The target was a KfrA N-terminal DNA-binding domain-containing protein from Acidobacteriota, possibly represented here by a single domain.

Target sequence: MKHLSIGDATYRVIADHRNGQWLARAERVDTGDRFGIECAGGSEAASVDALSRWLEWQHEHTVALEALQQAEHAYHRTIAGSAFANSSEEPSAIELQKESLEQVEAARVRLDEIRARKPA

The site comprised a loop running from R34 to E38, a helical face extending from W54 to E72, and a C-terminal stretch from R108 to A120. It offered aromatic and aliphatic side chains alongside charged groups and exposed backbone.

The starting design was a 93-residue minibinder: SVSRSIRRRLRRAFRNFKKRGASGEAISIYDILGEESFLQSEAEALLDIMEDLAYEKRGQDPNRMSDQELMELGLEHLEEVLDRLEEWAEENQ

This is the structural model for those sequences.
Amino acid sequence: MKHLSIGDATYRVIADHRNGQWLARAERVDTGDRFGIECAGGSEAASVDALSRWLEWQHEHTVALEALQQAEHAYHRTIAGSAFANSSEEPSAIELQKESLEQVEAARVRLDEIRARKPA
Amino acid sequence: SVSRSIRRRLRRAFRNFKKRGASGEAISIYDILGEESFLQSEAEALLDIMEDLAYEKRGQDPNRMSDQELMELGLEHLEEVLDRLEEWAEENQ
């Protein structure tokens, strides 16, 4: 039985032949819960390889989405803080907003790169 | 048969989405769909449908929407999503 380590977790890979194709899926070892979607292949090995690539991509995609959401939240805090600080803006406050916006843009670029290499 | 199964699985996926949203956890469409044994092809078809709806209903770029926002849109238009995905499933058997 094949195992995959992705992020902090270990998954058991299960492959079956159904409806004229091989289908692979994953379950968390510690909980038995299904994880991710099922992937098809022309052989058992092909379906397991497709699943492995997909799950690695899915993990990277999830991490990038969370990073973008956190960057956006941080940027919104710099806007709220500036408004509360009575708009008597110091150069450091403007620099913090600019730096936060740059981090949002960087997180979006990273997410776009990951989406561009989604497995087929 | 297959299309009836996909309709039932999708309804359950949206129910699970609502439960996770109430807890405040980050939403991953692929995790939610995986709990209901969606194939990659089915998940991609669903995403295409919801992305089409984002453009059609709101003029929004789906690439700038979070998974939570896409699932909320799909839930708002649930019967249309179910119908389109069921139609896709019938065409792809």

All structures and binding outcomes were computational estimates, and none was measured. Each round mutated the reference, the best design up to that point, and was compared with it.

## Round 1: S37W/D67L

S37W/D67L was predicted to impair binding severely. Binder S37, in a loop, had hydrogen-bonded to target R34, while D67, in the binder's fourth helix, had only grazed target L65. Both polar side chains became larger hydrophobic ones, and the variant could not be placed reliably on the target. Neither mutation could be blamed individually.

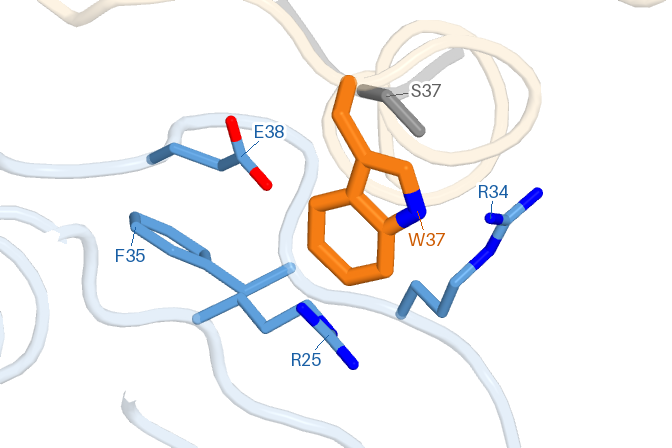
S37W beside target R34, F35 and E38, with the old side chain in gray, the new one in orange and target residues in blue. In every panel, a dashed line is a polar contact in that particular model; the text counts only contacts that most of the models share.

## Round 2: Y30W

Y30W was inferior by the score. In the binder's second helix, the tyrosine had rested against target I37, W54 and Q58; tryptophan instead met W54, W57 and K118. Contacts appeared elsewhere, including a salt bridge from binder D67 to target R115, but binder A43 lost its packing on target I37. The larger ring probably fitted only by shifting the interface.

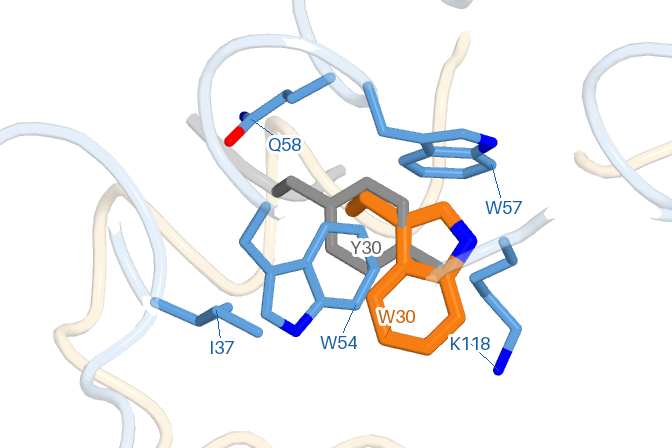
Y30W with target I37, W54, W57, Q58 and K118.

## Round 3: G34P

A large loss of affinity was expected from G34P. The glycine, in the binder's second helix, had lightly touched target R34, G36 and I37, and no dependable complex emerged with proline. Proline adds bulk and removes a backbone hydrogen-bond donor, either of which might have disturbed this close approach.

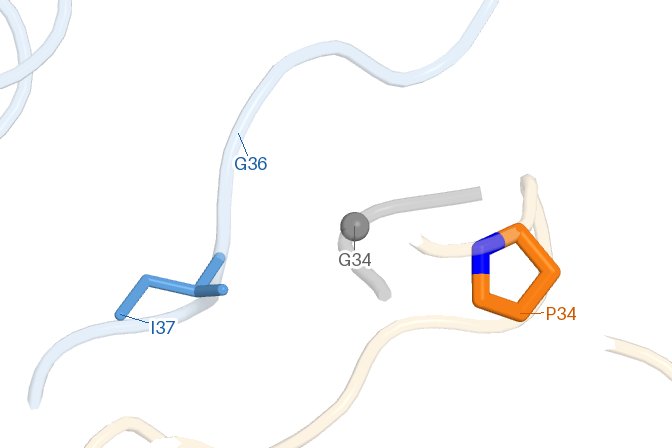
G34P near target G36 and I37, with the variant laid onto the earlier design's pose.

## Round 4: A43V

A43V was far inferior by the score. This alanine, in the binder's third helix, had packed against target I37, whereas the valine variant had no trustworthy pose. The space plausibly accommodated a methyl group but not a branched side chain, which is also less favorable in a helix.

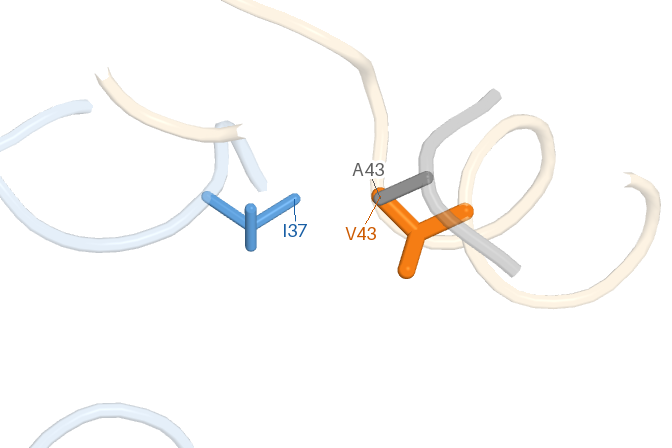
A43V next to target I37.

## Round 5: D31Q

D31Q was predicted to improve binding and became the reference. The aspartate, in the binder's second helix, had lain against target F35. Glutamine kept that contact and added a hydrogen bond to the backbone of target R34, although binder E44 stopped packing against target K118. The likely advantage was a longer, neutral side chain able to donate to a backbone carbonyl, as aspartate cannot.

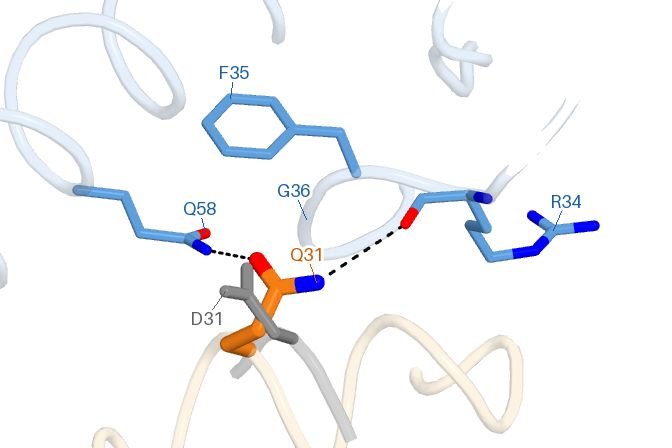
D31Q with target R34, F35, G36 and Q58.

## Round 6: E25Y

E25Y was expected to reduce affinity. The glutamate, in a binder loop, had made no consistent target contact, and tyrosine merely brushed target Q69. The ring thus found little to pack against, but the contacts did not explain the decline.

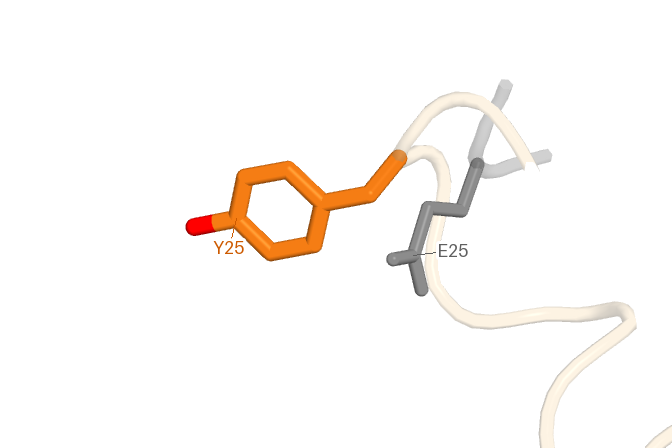
E25Y, with no target residue close enough to be drawn.

## Round 7: S37Q/Q40N

With S37Q/Q40N, predicted binding deteriorated sharply. Binder S37 had hydrogen-bonded to target R34. Q40, in the binder's third helix, had packed against target I37 and W54, paired its backbone with that of E38, and hydrogen-bonded to the backbones of P119 and A120. The variant had no reliable pose. Asparagine may have been too short to maintain this network, though the longer residue at 37 could also have contributed.

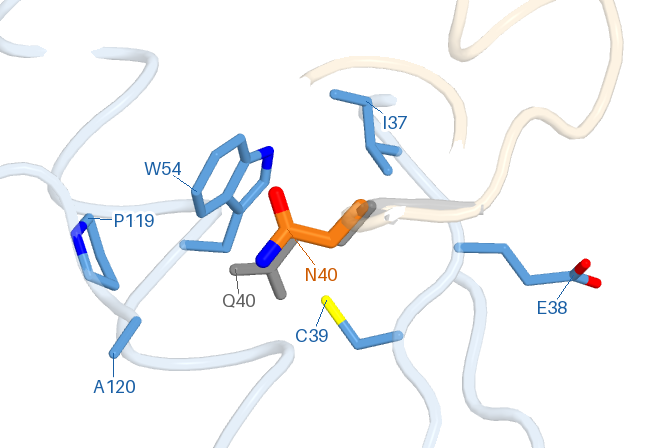
Q40N among target I37, E38, W54, P119 and A120.

## Round 8: Q31M/L39F

Q31M/L39F proved greatly inferior by the score. Binder Q31 had contacted target F35 and the R34 backbone, while L39, in a binder loop, had packed against target L23 and E38. Methionine lacks glutamine's hydrogen-bonding amide, and phenylalanine needs more room than leucine. Either change might explain why no convincing complex was obtained.

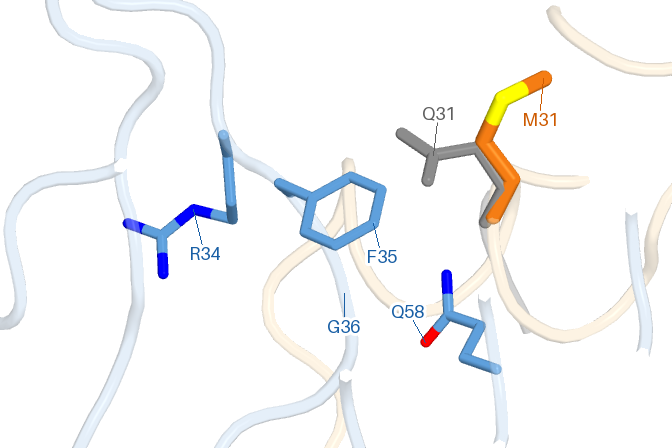
Q31M near target R34, F35, G36 and Q58, with the variant laid onto the earlier design's pose.

## Round 9: G34N/E35K

G34N/E35K was predicted to impair binding. In the binder's second helix, asparagine replaced glycine's slight contacts with packing on target F35 and G36, a backbone hydrogen bond to G36 and a hydrogen bond to Q58. Lysine lost the faint contact that E35 had made with target R34, and binder Y30 ceased to pack against target Q58. Crowding at 34 or a positive charge near the target's arginine may have outweighed the added bonds.

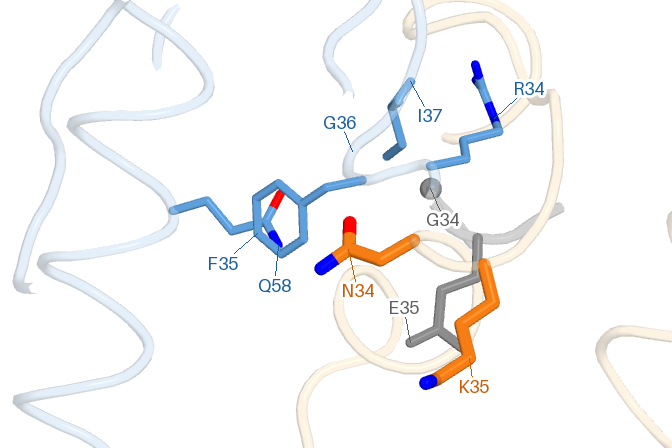
G34N/E35K with target R34, F35, G36, I37 and Q58.

## Round 10: L39I/L47M

L39I/L47M was superior by the score, and both mutations were carried forward. Isoleucine packed against target L23 and E38 as leucine had, and neither residue at 47, in the binder's third helix, steadily touched the target. Binder Q40 gained contact with target C39 but lost its bond to the P119 backbone. These small changes neither explained the gain nor showed which mutation produced it.

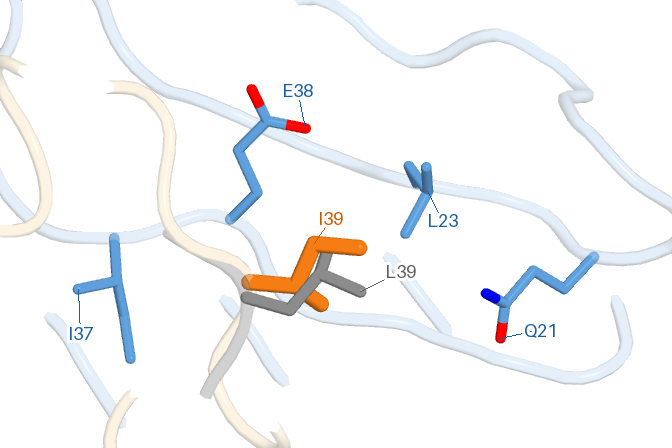
L39I beside target L23, I37 and E38.

## Round 11: S37G

S37G was expected to enhance affinity and joined the reference. By this stage the binder's serine only skimmed target R34 and E38, and glycine made no steady contact. The gains lay elsewhere: the backbones of binder P62 and R64 hydrogen-bonded to target R115 and R108, respectively, and binder E69 formed a salt bridge with R108. Although binder Q40 lost contact with target C39, a more flexible loop may have let the whole binder settle better.

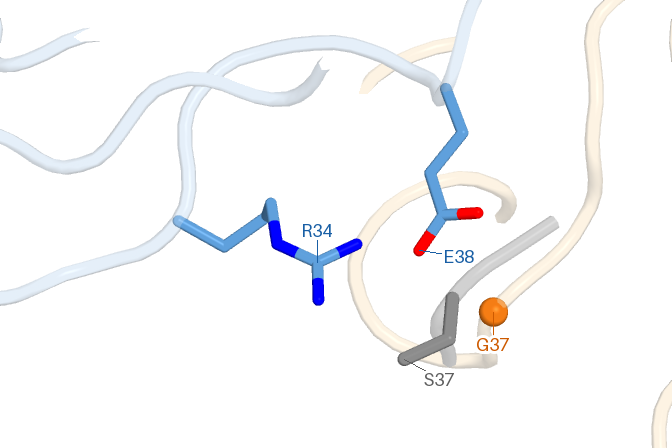
S37G near target R34 and E38.

## Round 12: S28T/Y30I

For S28T/Y30I, the predicted impairment of binding was severe. S28, in a binder loop, had hydrogen-bonded to target H61, and binder Y30 now packed against target W54 and W57 while hydrogen-bonding to K118. No credible pose remained. Threonine retains a hydroxyl, whereas isoleucine offers neither ring nor hydroxyl, making Y30I the likelier, though unproven, cause.

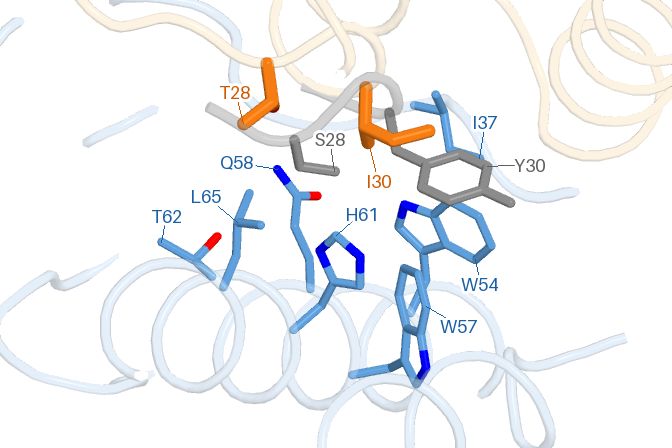
S28T/Y30I with target W54, W57, Q58 and H61.

## Round 13: E35D/D67N

E35D/D67N was expected to reduce affinity greatly. Binder residue 35 touched target R34 only marginally in either form. Binder D67, however, had packed against target L65 and formed a salt bridge with R115, whereas asparagine only grazed H61 and R115. The salt bridge from binder E69 to target R108 also disappeared. Neutralizing residue 67 probably loosened this charged region, although its effect was not isolated.

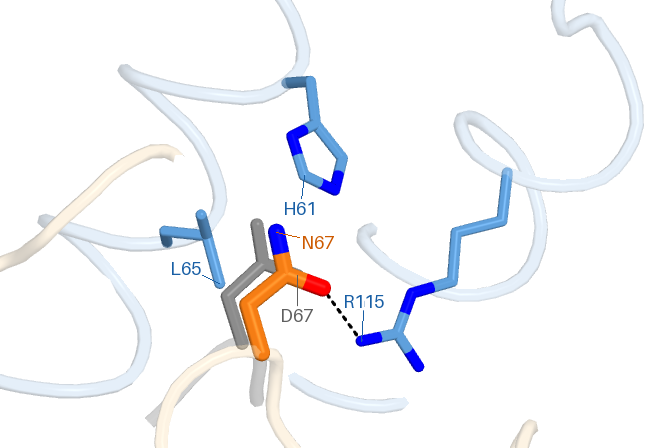
D67N with target H61, L65 and R115.

## Round 14: G24S

By the score, G24S was markedly inferior. This binder loop position kept its backbone hydrogen bond to target Q69, and binder A26 even gained contacts with target L65 and Q69. However, binder G34, P62 and E69 lost their polar links to target R34, R115 and R108, respectively. Serine may have reshaped the loop, favoring local contacts at the expense of distant ones.

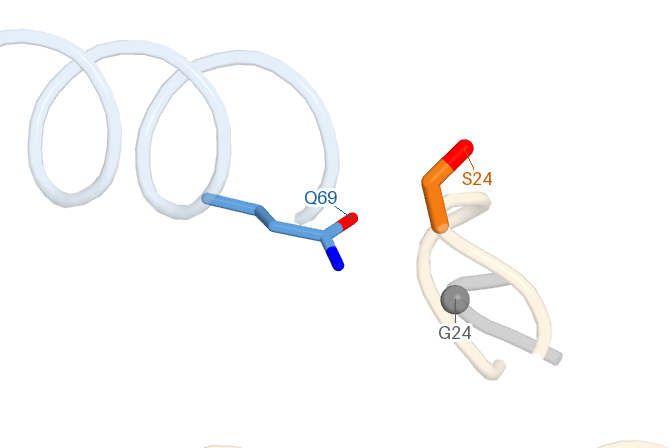
G24S beside target Q69.

## Round 15: A26D/F38M

A26D/F38M was predicted to impair binding substantially. Both positions lay in binder loops. Alanine had packed against target E66 and Q69, but aspartate scarcely reached Q69, and binder G24 lost its bond to that residue. Methionine formed a backbone hydrogen bond with target E38, which phenylalanine had only brushed. Repulsion between the aspartate and target E66 was plausible, but the two mutations were not tested separately.

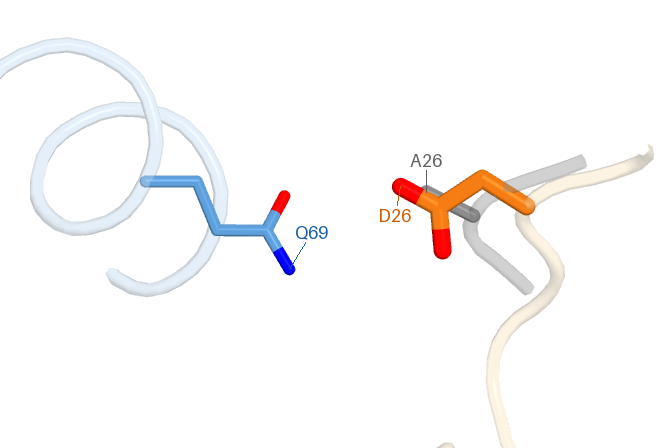
A26D near target Q69, with the old binder laid onto the new pose.

## Round 16: Q31K

Expected affinity fell steeply with Q31K. In the reference, binder Q31 packed against target F35 and hydrogen-bonded to Q58 and the backbones of R34 and G36. Lysine kept only a glancing contact with Q58, and the binder's loop at 62–65 lost backbone bonds to target R108 and R115. Together with the aspartate and methionine variants, this suggested a need for a neutral amide that can both donate and accept hydrogen bonds.

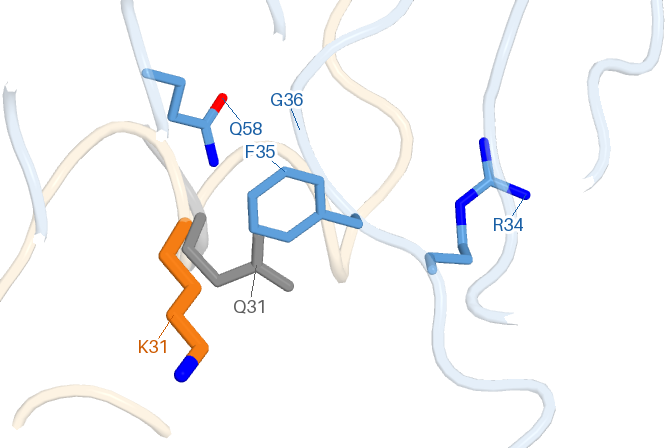
Q31K with target R34, F35, G36 and Q58.

## Round 17: I39L

I39L, which restored the starting residue, was much inferior by the score. Both isomers packed against target E38, but with leucine, binder Q31 lost its bonds to the target R34 and G36 backbones, and binder G34 its bond to R34. Isoleucine's branching near the backbone may have held the binder loop in a suitable shape. The reversal supported a role for L39I in round 10, leaving that of L47M unresolved.

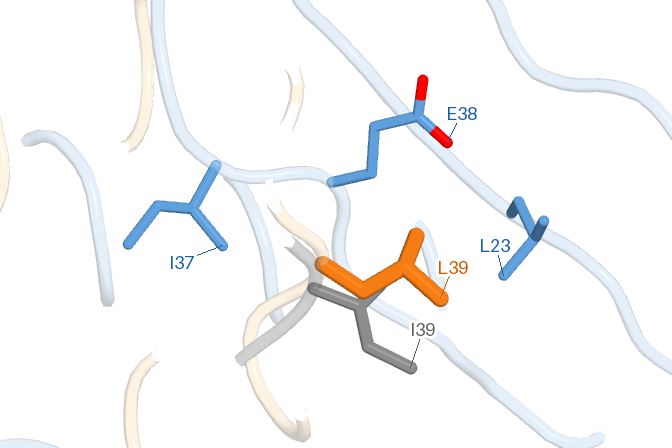
I39L beside target L23, I37 and E38.

## Round 18: G34F

G34F was predicted to impair binding heavily. The backbone of binder G34 had hydrogen-bonded to target R34, and the phenylalanine variant yielded no reliable complex. Every replacement tried here, including asparagine in a double mutant, had fared worse than glycine, suggesting little room for a side chain against the target loop.

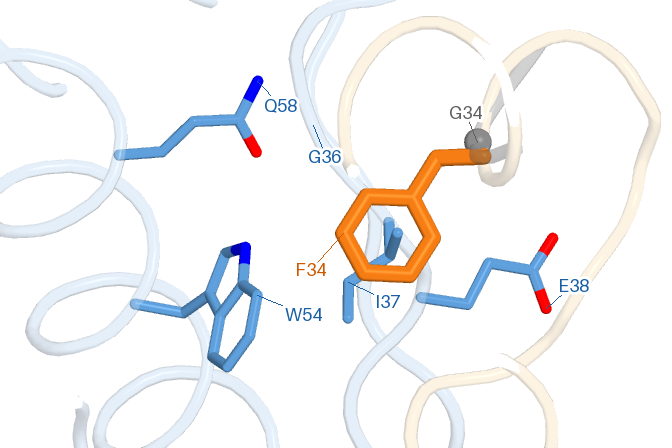
G34F near target G36, I37, W54 and Q58, with the variant laid onto the earlier design's pose.

## The final design and the target's preferences

The best design was that of round 11, carrying D31Q/S37G/L39I/L47M. It was far superior to the starting design by the score, and its interface was predicted with confidence.

Final sequence: SVSRSIRRRLRRAFRNFKKRGASGEAISIYQILGEEGFIQSEAEALMDIMEDLAYEKRGQDPNRMSDQELMELGLEHLEEVLDRLEEWAEENQ

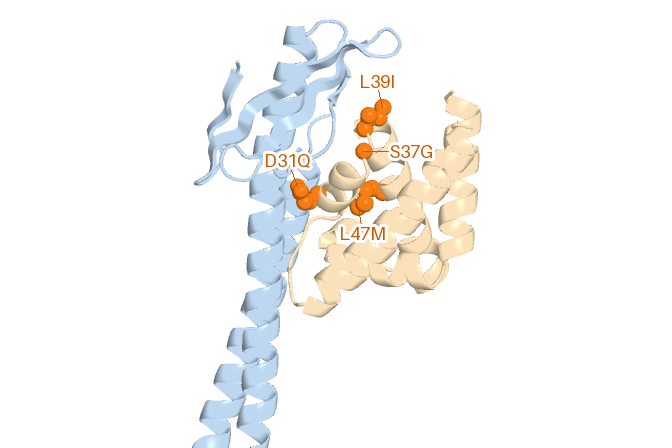
The final complex, with the target in pale blue, the binder in pale orange and side chains that differ from the start as orange spheres.

The predictions favored a close fit around the target's R34–E38 loop and W54. On the binder, this meant tyrosine at 30 against the target's two tryptophans, glutamine at 31 bonding to the target backbone, glycine at 34 and alanine at 43. In the intervening binder loop, glycine at 37 and isoleucine at 39 were preferred, apparently for their effect on its shape. Binder Q40 linked target I37, E38, W54 and A120, although it was never varied alone.

At the periphery, the models favored small binder residues at 24 and 26 against target Q69. Target R108 and R115 were met by the backbone of binder residues 62–65 and by the acidic side chains of binder D67 and E69.

The predictions disfavored added bulk at binder positions 24, 30, 34 and 43, a charge at 31, leucine at 39 and tyrosine at 25. Double mutants also cautioned, less conclusively, against an acid at 26 or the loss of one at 67. New local contacts were a poor guide on their own, since several variants that gained them lost others and were predicted to bind more weakly.